# Fitting a minibinder around a phenylalanine

A phenylalanine on one of the target's helices offers its ring to the binder, amid a mixture of hydrophobic and charged neighbours. The target is a STAS/SEC14 domain-containing protein from Flavobacteriaceae, and the binder is a 68-residue minibinder. Every structure and effect on binding here is computed by a predictive model, not measured.

Target sequence: MSTTIKLNFCSLEIFKKNKIVIGTVNEGVHLTPELSETIVLTVFKHLGDYPMVYITNRINSYSIDPTLYTNISKIKNIIGFGVVCNKTRKTEISEIEKLFYKNKFKLFETMDNAMFWAIKTLEHNAIRAQIS

Starting binder: HMSEEEIIKQVERIALRGFIKLILSDDDSPESKKIRKVLKAFLKIIKKKSKKYAEMAQIMLDALDKMN

Predicted starting complex, target first:
Amino acid sequence: MSTTIKLNFCSLEIFKKNKIVIGTVNEGVHLTPELSETIVLTVFKHLGDYPMVYITNRINSYSIDPTLYTNISKIKNIIGFGVVCNKTRKTEISEIEKLFYKNKFKLFETMDNAMFWAIKTLEHNAIRAQIS
Amino acid sequence: HMSEEEIIKQVERIALRGFIKLILSDDDSPESKKIRKVLKAFLKIIKKKSKKYAEMAQIMLDALDKMN
């Protein structure tokens, strides 16, 4: 089950039990470090610092201030960053995200594949934490 | 006119969607357990019929087995 949070600039669908968040930024938004901090604080309120996966549902056109990536990349409990977009929306932003997030980043054409990846990523992390 | 490959692809998409819904639900009702049984049957068929989707089908089967 999920909780939907509507902010002025985006919507967040939070699957608290599964530790998955799906974020959809509104059409025409310029995403700043201040706006991204609002997302981070909202997610922390619902999930705390447990390992989690964040998925961006990139169905709208928006711009990003790239300085926000330096702060977001320091968040240790986010173990995966997924992006869902169609083939025609591959952008320079996706290449910048790949650079900052490295092996935590993955691009998908469908939300079902992104969700499968998120579930698998969290399961593997839980197994590693138990063994180590 | 769908090829066997296209049919298997559509069956895999349906199975994946069903798997995601089951994992994200917090429902252990008798109806949910019946759906899980049917989904496992489809995943076993996908595993047999498709080398491309077999690993993904096995991952889903293993996860469904842990849901008790």

That phenylalanine is F116. Around it gather binder L16, F19 and I20 from helix 1, and M56, I59 and M60 from helix 3. Binder R17, D26 and K66 form salt bridges with target D112, K17 and E123, respectively. Each design changes the best binder so far, the parent sequence, and is compared with it.

## 1. L16Y

What does a tyrosine do at binder position 16? Predicted affinity falls. The leucine lies against target D112, N113 and F116, and a rigid ring may be too bulky there, though the variant cannot be placed reliably.

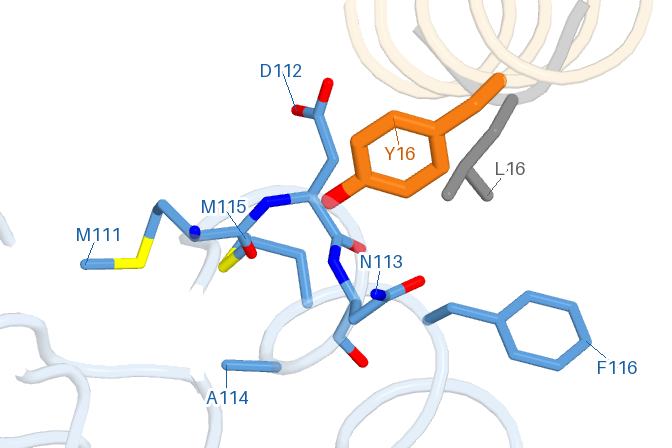
L16Y laid onto the parent's pose near target D112, N113 and F116, with the old side chain gray, the new one orange and target residues blue. Each close-up shows one of several predicted models, with close polar atoms joined by dashes; the text counts only contacts that most of the models share.

## 2. I23Y

And a tyrosine farther along helix 1? Predicted affinity rises, and I23Y is carried forward. The ring keeps the isoleucine's contact with target I119 and adds a hydrogen bond to target E123, a plausible source of the gain. Binder I20 also shifts from target F116 to D112.

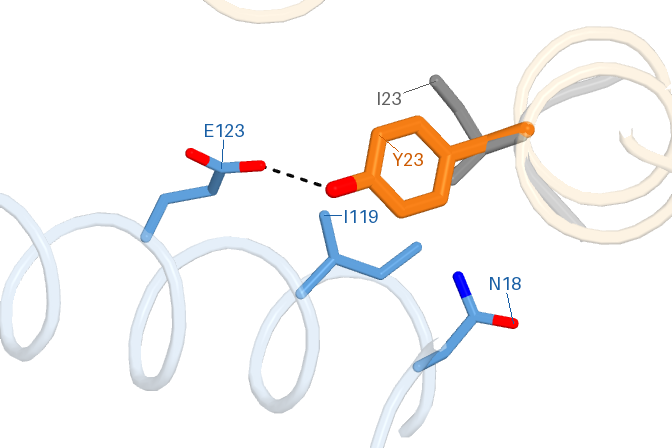
I23Y beside target N18, I119 and E123.

## 3. M60I

Can isoleucine stand in for methionine on helix 3? The predicted loss is large. Binder M60 rests against target F116, while the variant has no dependable placement. Perhaps branching near the backbone fits poorly beside the ring.

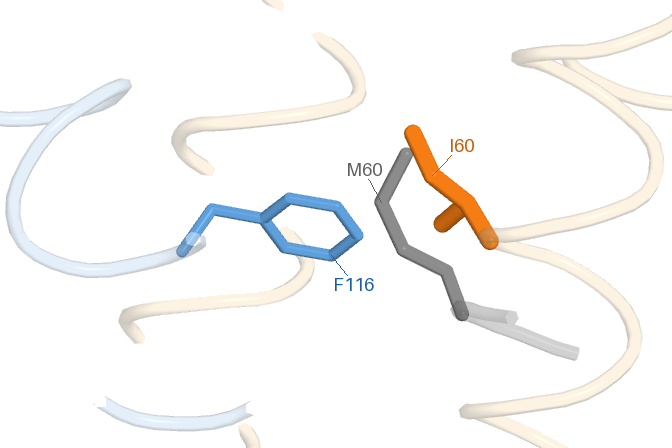
M60I beside target F116.

## 4. F19Y

How much does one added hydroxyl matter? Predicted affinity decreases sharply. In the parent sequence, binder F19 meets target F116 and I119; with tyrosine, the complex becomes uncertain. Burying a polar group among these hydrophobic side chains is probably costly.

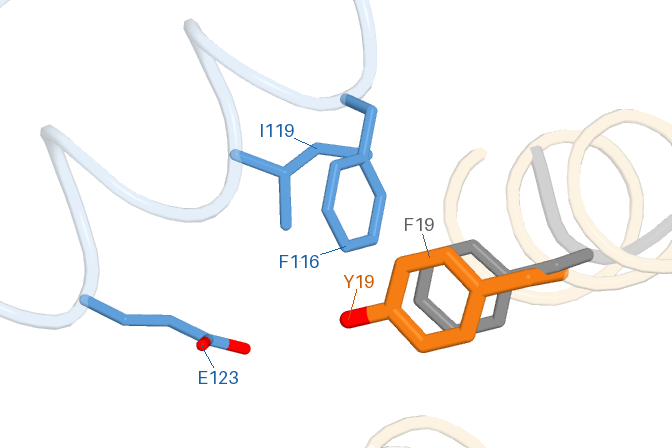
F19Y with target F116, I119 and E123.

## 5. L16I

What if binder L16 becomes its isomer, isoleucine? The result is a predicted loss. Leucine sits firmly against target D112 and F116, whereas isoleucine only grazes them. Together with L16Y, this suggests that shape matters here as well as hydrophobicity.

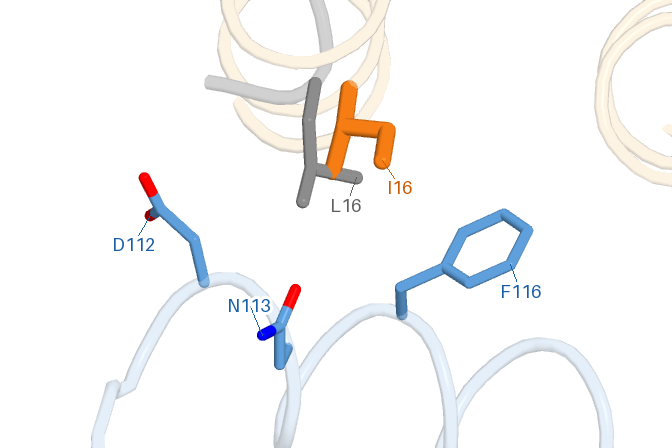
L16I near target D112, N113 and F116.

## 6. D26L

Suppose the aspartate in the loop after helix 1 becomes leucine? Predicted affinity falls steeply. Binder D26 pairs with target K17, which leucine cannot do, and no trustworthy arrangement emerges. The salt bridge may anchor this end of the interface.

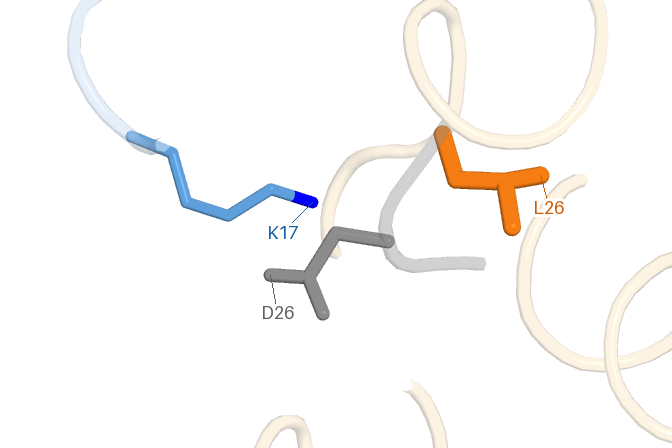
D26L beside target K17.

## 7. M56V

How does valine fare at position 56 on helix 3? It brings a large predicted loss. The methionine reaches target F116, and the shorter valine may not, although the variant's contacts are too uncertain to read.

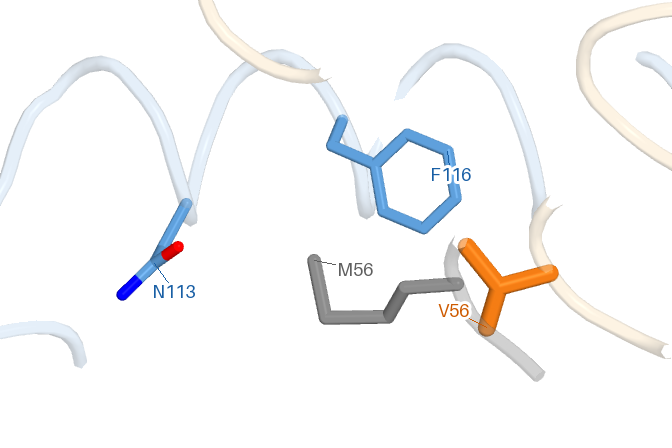
M56V near target N113 and F116.

## 8. L24M+M60L

What happens when a leucine and a methionine trade places? Predicted affinity decreases greatly. Binder L24 nestles against target F15, N18 and M115 and shares a backbone hydrogen bond with target M1, while binder M60 meets target F116. The variant has no reliable placement, and either change could be responsible.

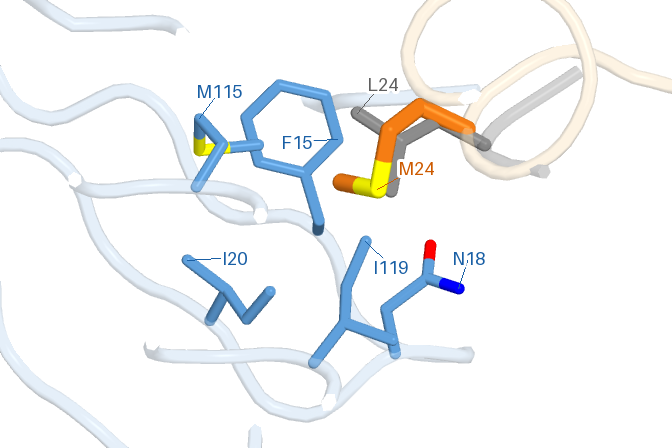
L24M among target F15, N18, M115 and I119.

## 9. M56I

Does isoleucine, one carbon larger than valine, suit position 56? Predicted affinity falls far. The methionine's contact with target F116 gives way to an uncertain complex. Both replacements branch near the backbone, suggesting that this position needs a longer, more flexible chain.

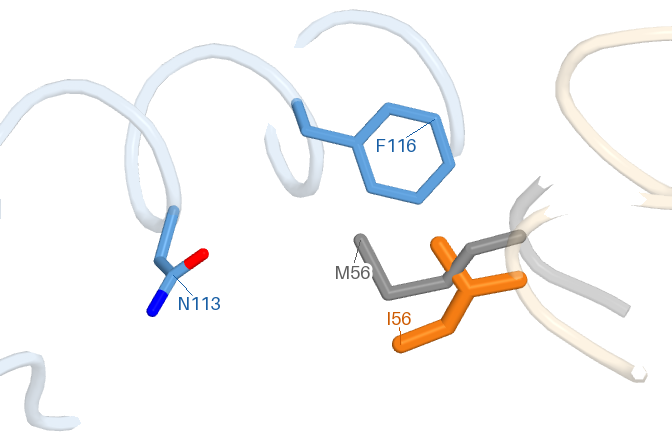
M56I near target N113 and F116.

## 10. Q10K

What about a positive charge early in helix 1? Predicted affinity is essentially unchanged, and the parent sequence stays. Neither glutamine nor lysine makes lasting contact with the target, which probably explains the indifference.

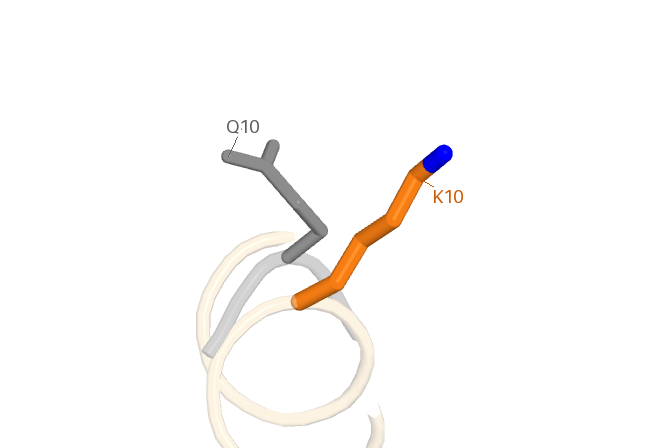
Q10K, with no target residue near enough to draw.

## 11. I59V+M60A

What comes of shortening two neighbours on helix 3? Predicted affinity decreases. Both originally touch target F116. Binder V59 still does and also meets target K120, but A60 hardly reaches the ring. Lost packing at position 60 is a plausible cause, though the changes are not separated.

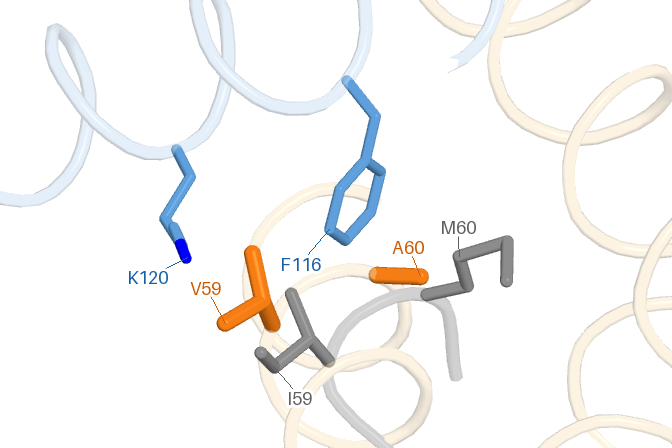
I59V+M60A with target F116 and K120.

## 12. I20V+S25A

And trimming two side chains on helix 1? A large predicted loss follows. Binder I20 lies against target D112 and M115, while S25 just brushes target M1. The variant cannot be positioned with confidence, so the contacts do not tell us which change matters.

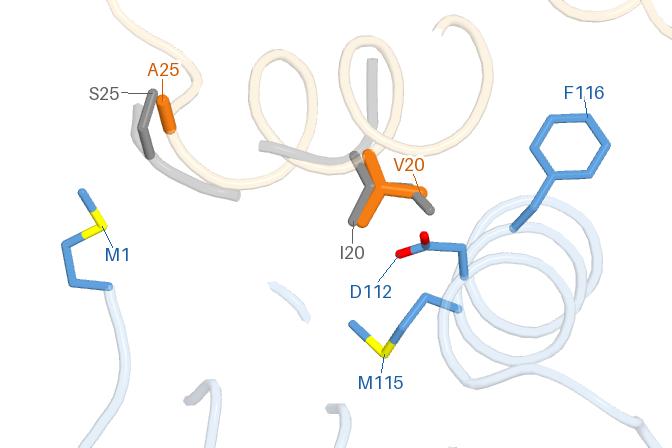
I20V+S25A with target M1, D112, M115 and F116.

## 13. R17E+S25N

How does a charge reversal at 17 fare alongside asparagine at 25? Predicted affinity falls sharply. Binder R17 forms a salt bridge with target D112, which glutamate would be expected to repel. With no dependable complex to inspect, the change beside target M1 may also contribute.

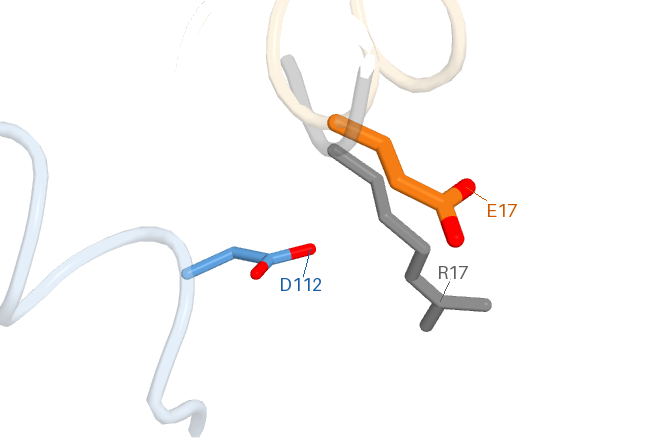
R17E beside target D112.

## 14. A63F

What if a small alanine on helix 3 becomes phenylalanine? Predicted affinity increases, and A63F joins I23Y in the parent sequence. Alanine makes no consistent target contact, whereas the ring reaches target I119, K120 and E123. It likely helps by covering more surface, since even lysine and glutamate have nonpolar stems.

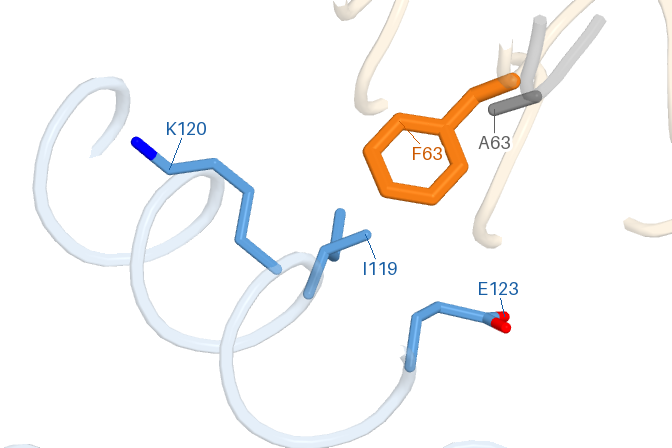
A63F with target I119, K120 and E123.

## 15. I20V+M60D

What does valine at 20 do in company with aspartate at 60? The pair gives a large predicted loss. Binder I20 meets target D112 and M115, and binder M60 meets target F116; the variant's placement is unresolved. A charge beside the ring may be costly, but I20V is not isolated in either design containing it.

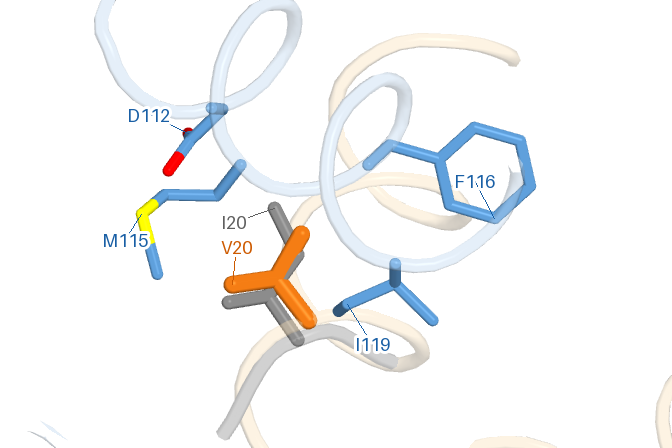
I20V near target D112, M115, F116 and I119.

## 16. S25Y

How does a ring fare at the end of helix 1? Predicted affinity decreases steeply. Like serine, tyrosine only skims target M1. Elsewhere, binder I20 moves from target D112 to F116, and target E123 exchanges its hydrogen bond with binder Y23 for a salt bridge with binder K66. These shifts do not clearly explain so large a loss.

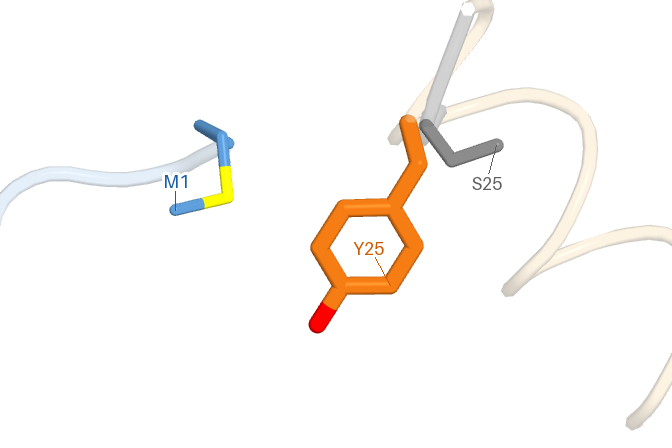
S25Y beside target M1.

## 17. R17H+I59E

What follows from histidine at 17 and glutamate at 59? There is a predicted gain, and both changes are kept. Binder H17 stays against target D112, with a hydrogen bond replacing the salt bridge. Binder E59 preserves the contact with target F116 and forms a salt bridge with target K120, which isoleucine merely touches.

Binder I20 and F63 also gain contact with target F116, and binder K66 pairs with target E123 as Y23 loses its hydrogen bond. Glutamate's nonpolar stem and charged tip seem suited to their neighbours, but neither change can be credited alone.

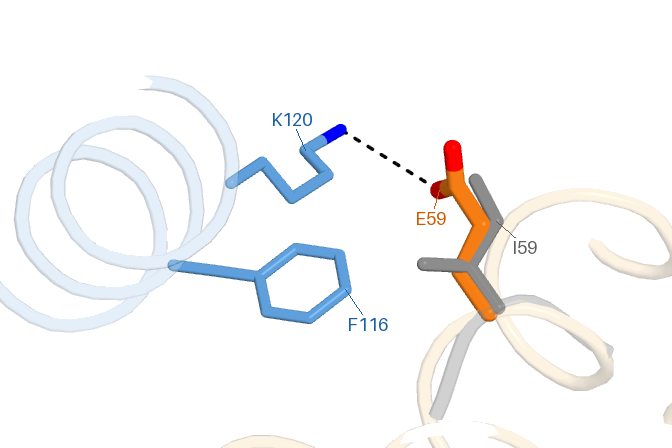
I59E with target F116 and K120.

## 18. F19L+E59M

Can leucine at 19 and methionine at 59 serve instead? Predicted affinity falls a long way. Binder L19 still touches target F116, while M59 leaves that ring and meets target K120 without a salt bridge. Binder I20, D26 and F63 lose packing against target F116, K17 and K120, respectively. This wider loosening may explain the loss, even though binder Y23 regains its hydrogen bond to target E123.

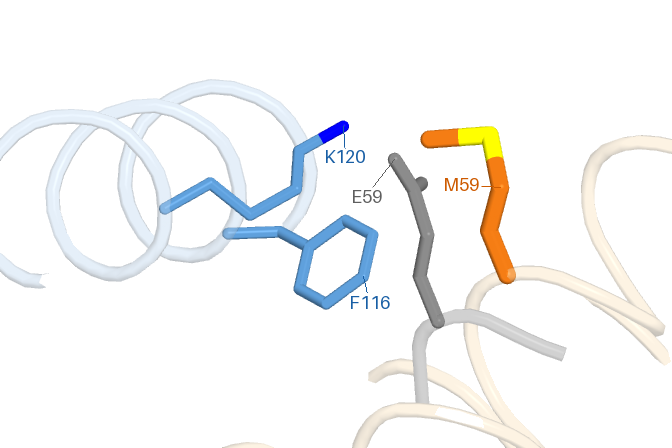
E59M with target F116 and K120.

## 19. Y23Q+E59K

What about glutamine at 23 with lysine at 59? The predicted loss is large. Glutamine removes the ring lying against target I119, and lysine puts a like charge where E59 pairs with target K120. Either could hurt, and the variant has no reliable placement.

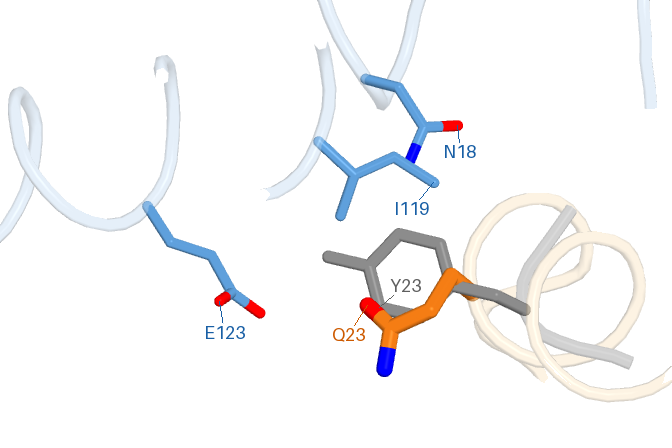
Y23Q near target N18, I119 and E123.

## What this target wants

The best overall is design 17, carrying R17H+I23Y+I59E+A63F. It shows a large predicted gain over the start, and its interface is modelled with confidence.

Final binder: HMSEEEIIKQVERIALHGFIKLYLSDDDSPESKKIRKVLKAFLKIIKKKSKKYAEMAQEMLDFLDKMN

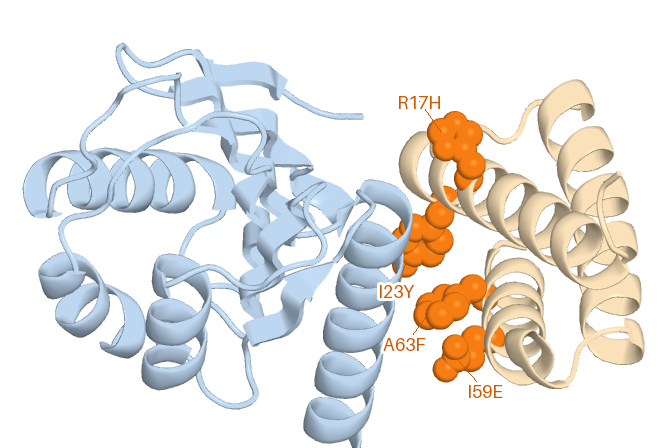
The final complex, with the target pale blue, the binder pale orange and side chains that differ from the start as orange spheres.

The predictions favor a closely fitted hydrophobic pocket around target F116, built from binder L16, F19, I20, M56 and M60. Single changes support leucine at 16, phenylalanine at 19 and flexible methionines at 56 and 60. Aromatic rings at binder positions 23 and 63 extend the cover over target I119, while binder L24 sits against target F15, N18 and M115.

Around that core, the predictions favor complementary polar partners: binder D26 for target K17 and, tested together, binder H17 and E59 for target D112 and K120. Binder K66 pairs with target E123, though it is never varied.

They disfavor tyrosine at binder positions 16, 19 and 25, branching near the backbone at 16, 56 and 60, and leucine in place of the acid at 26. Like charges facing target D112 or K120 also look best avoided, although that evidence comes only from paired changes.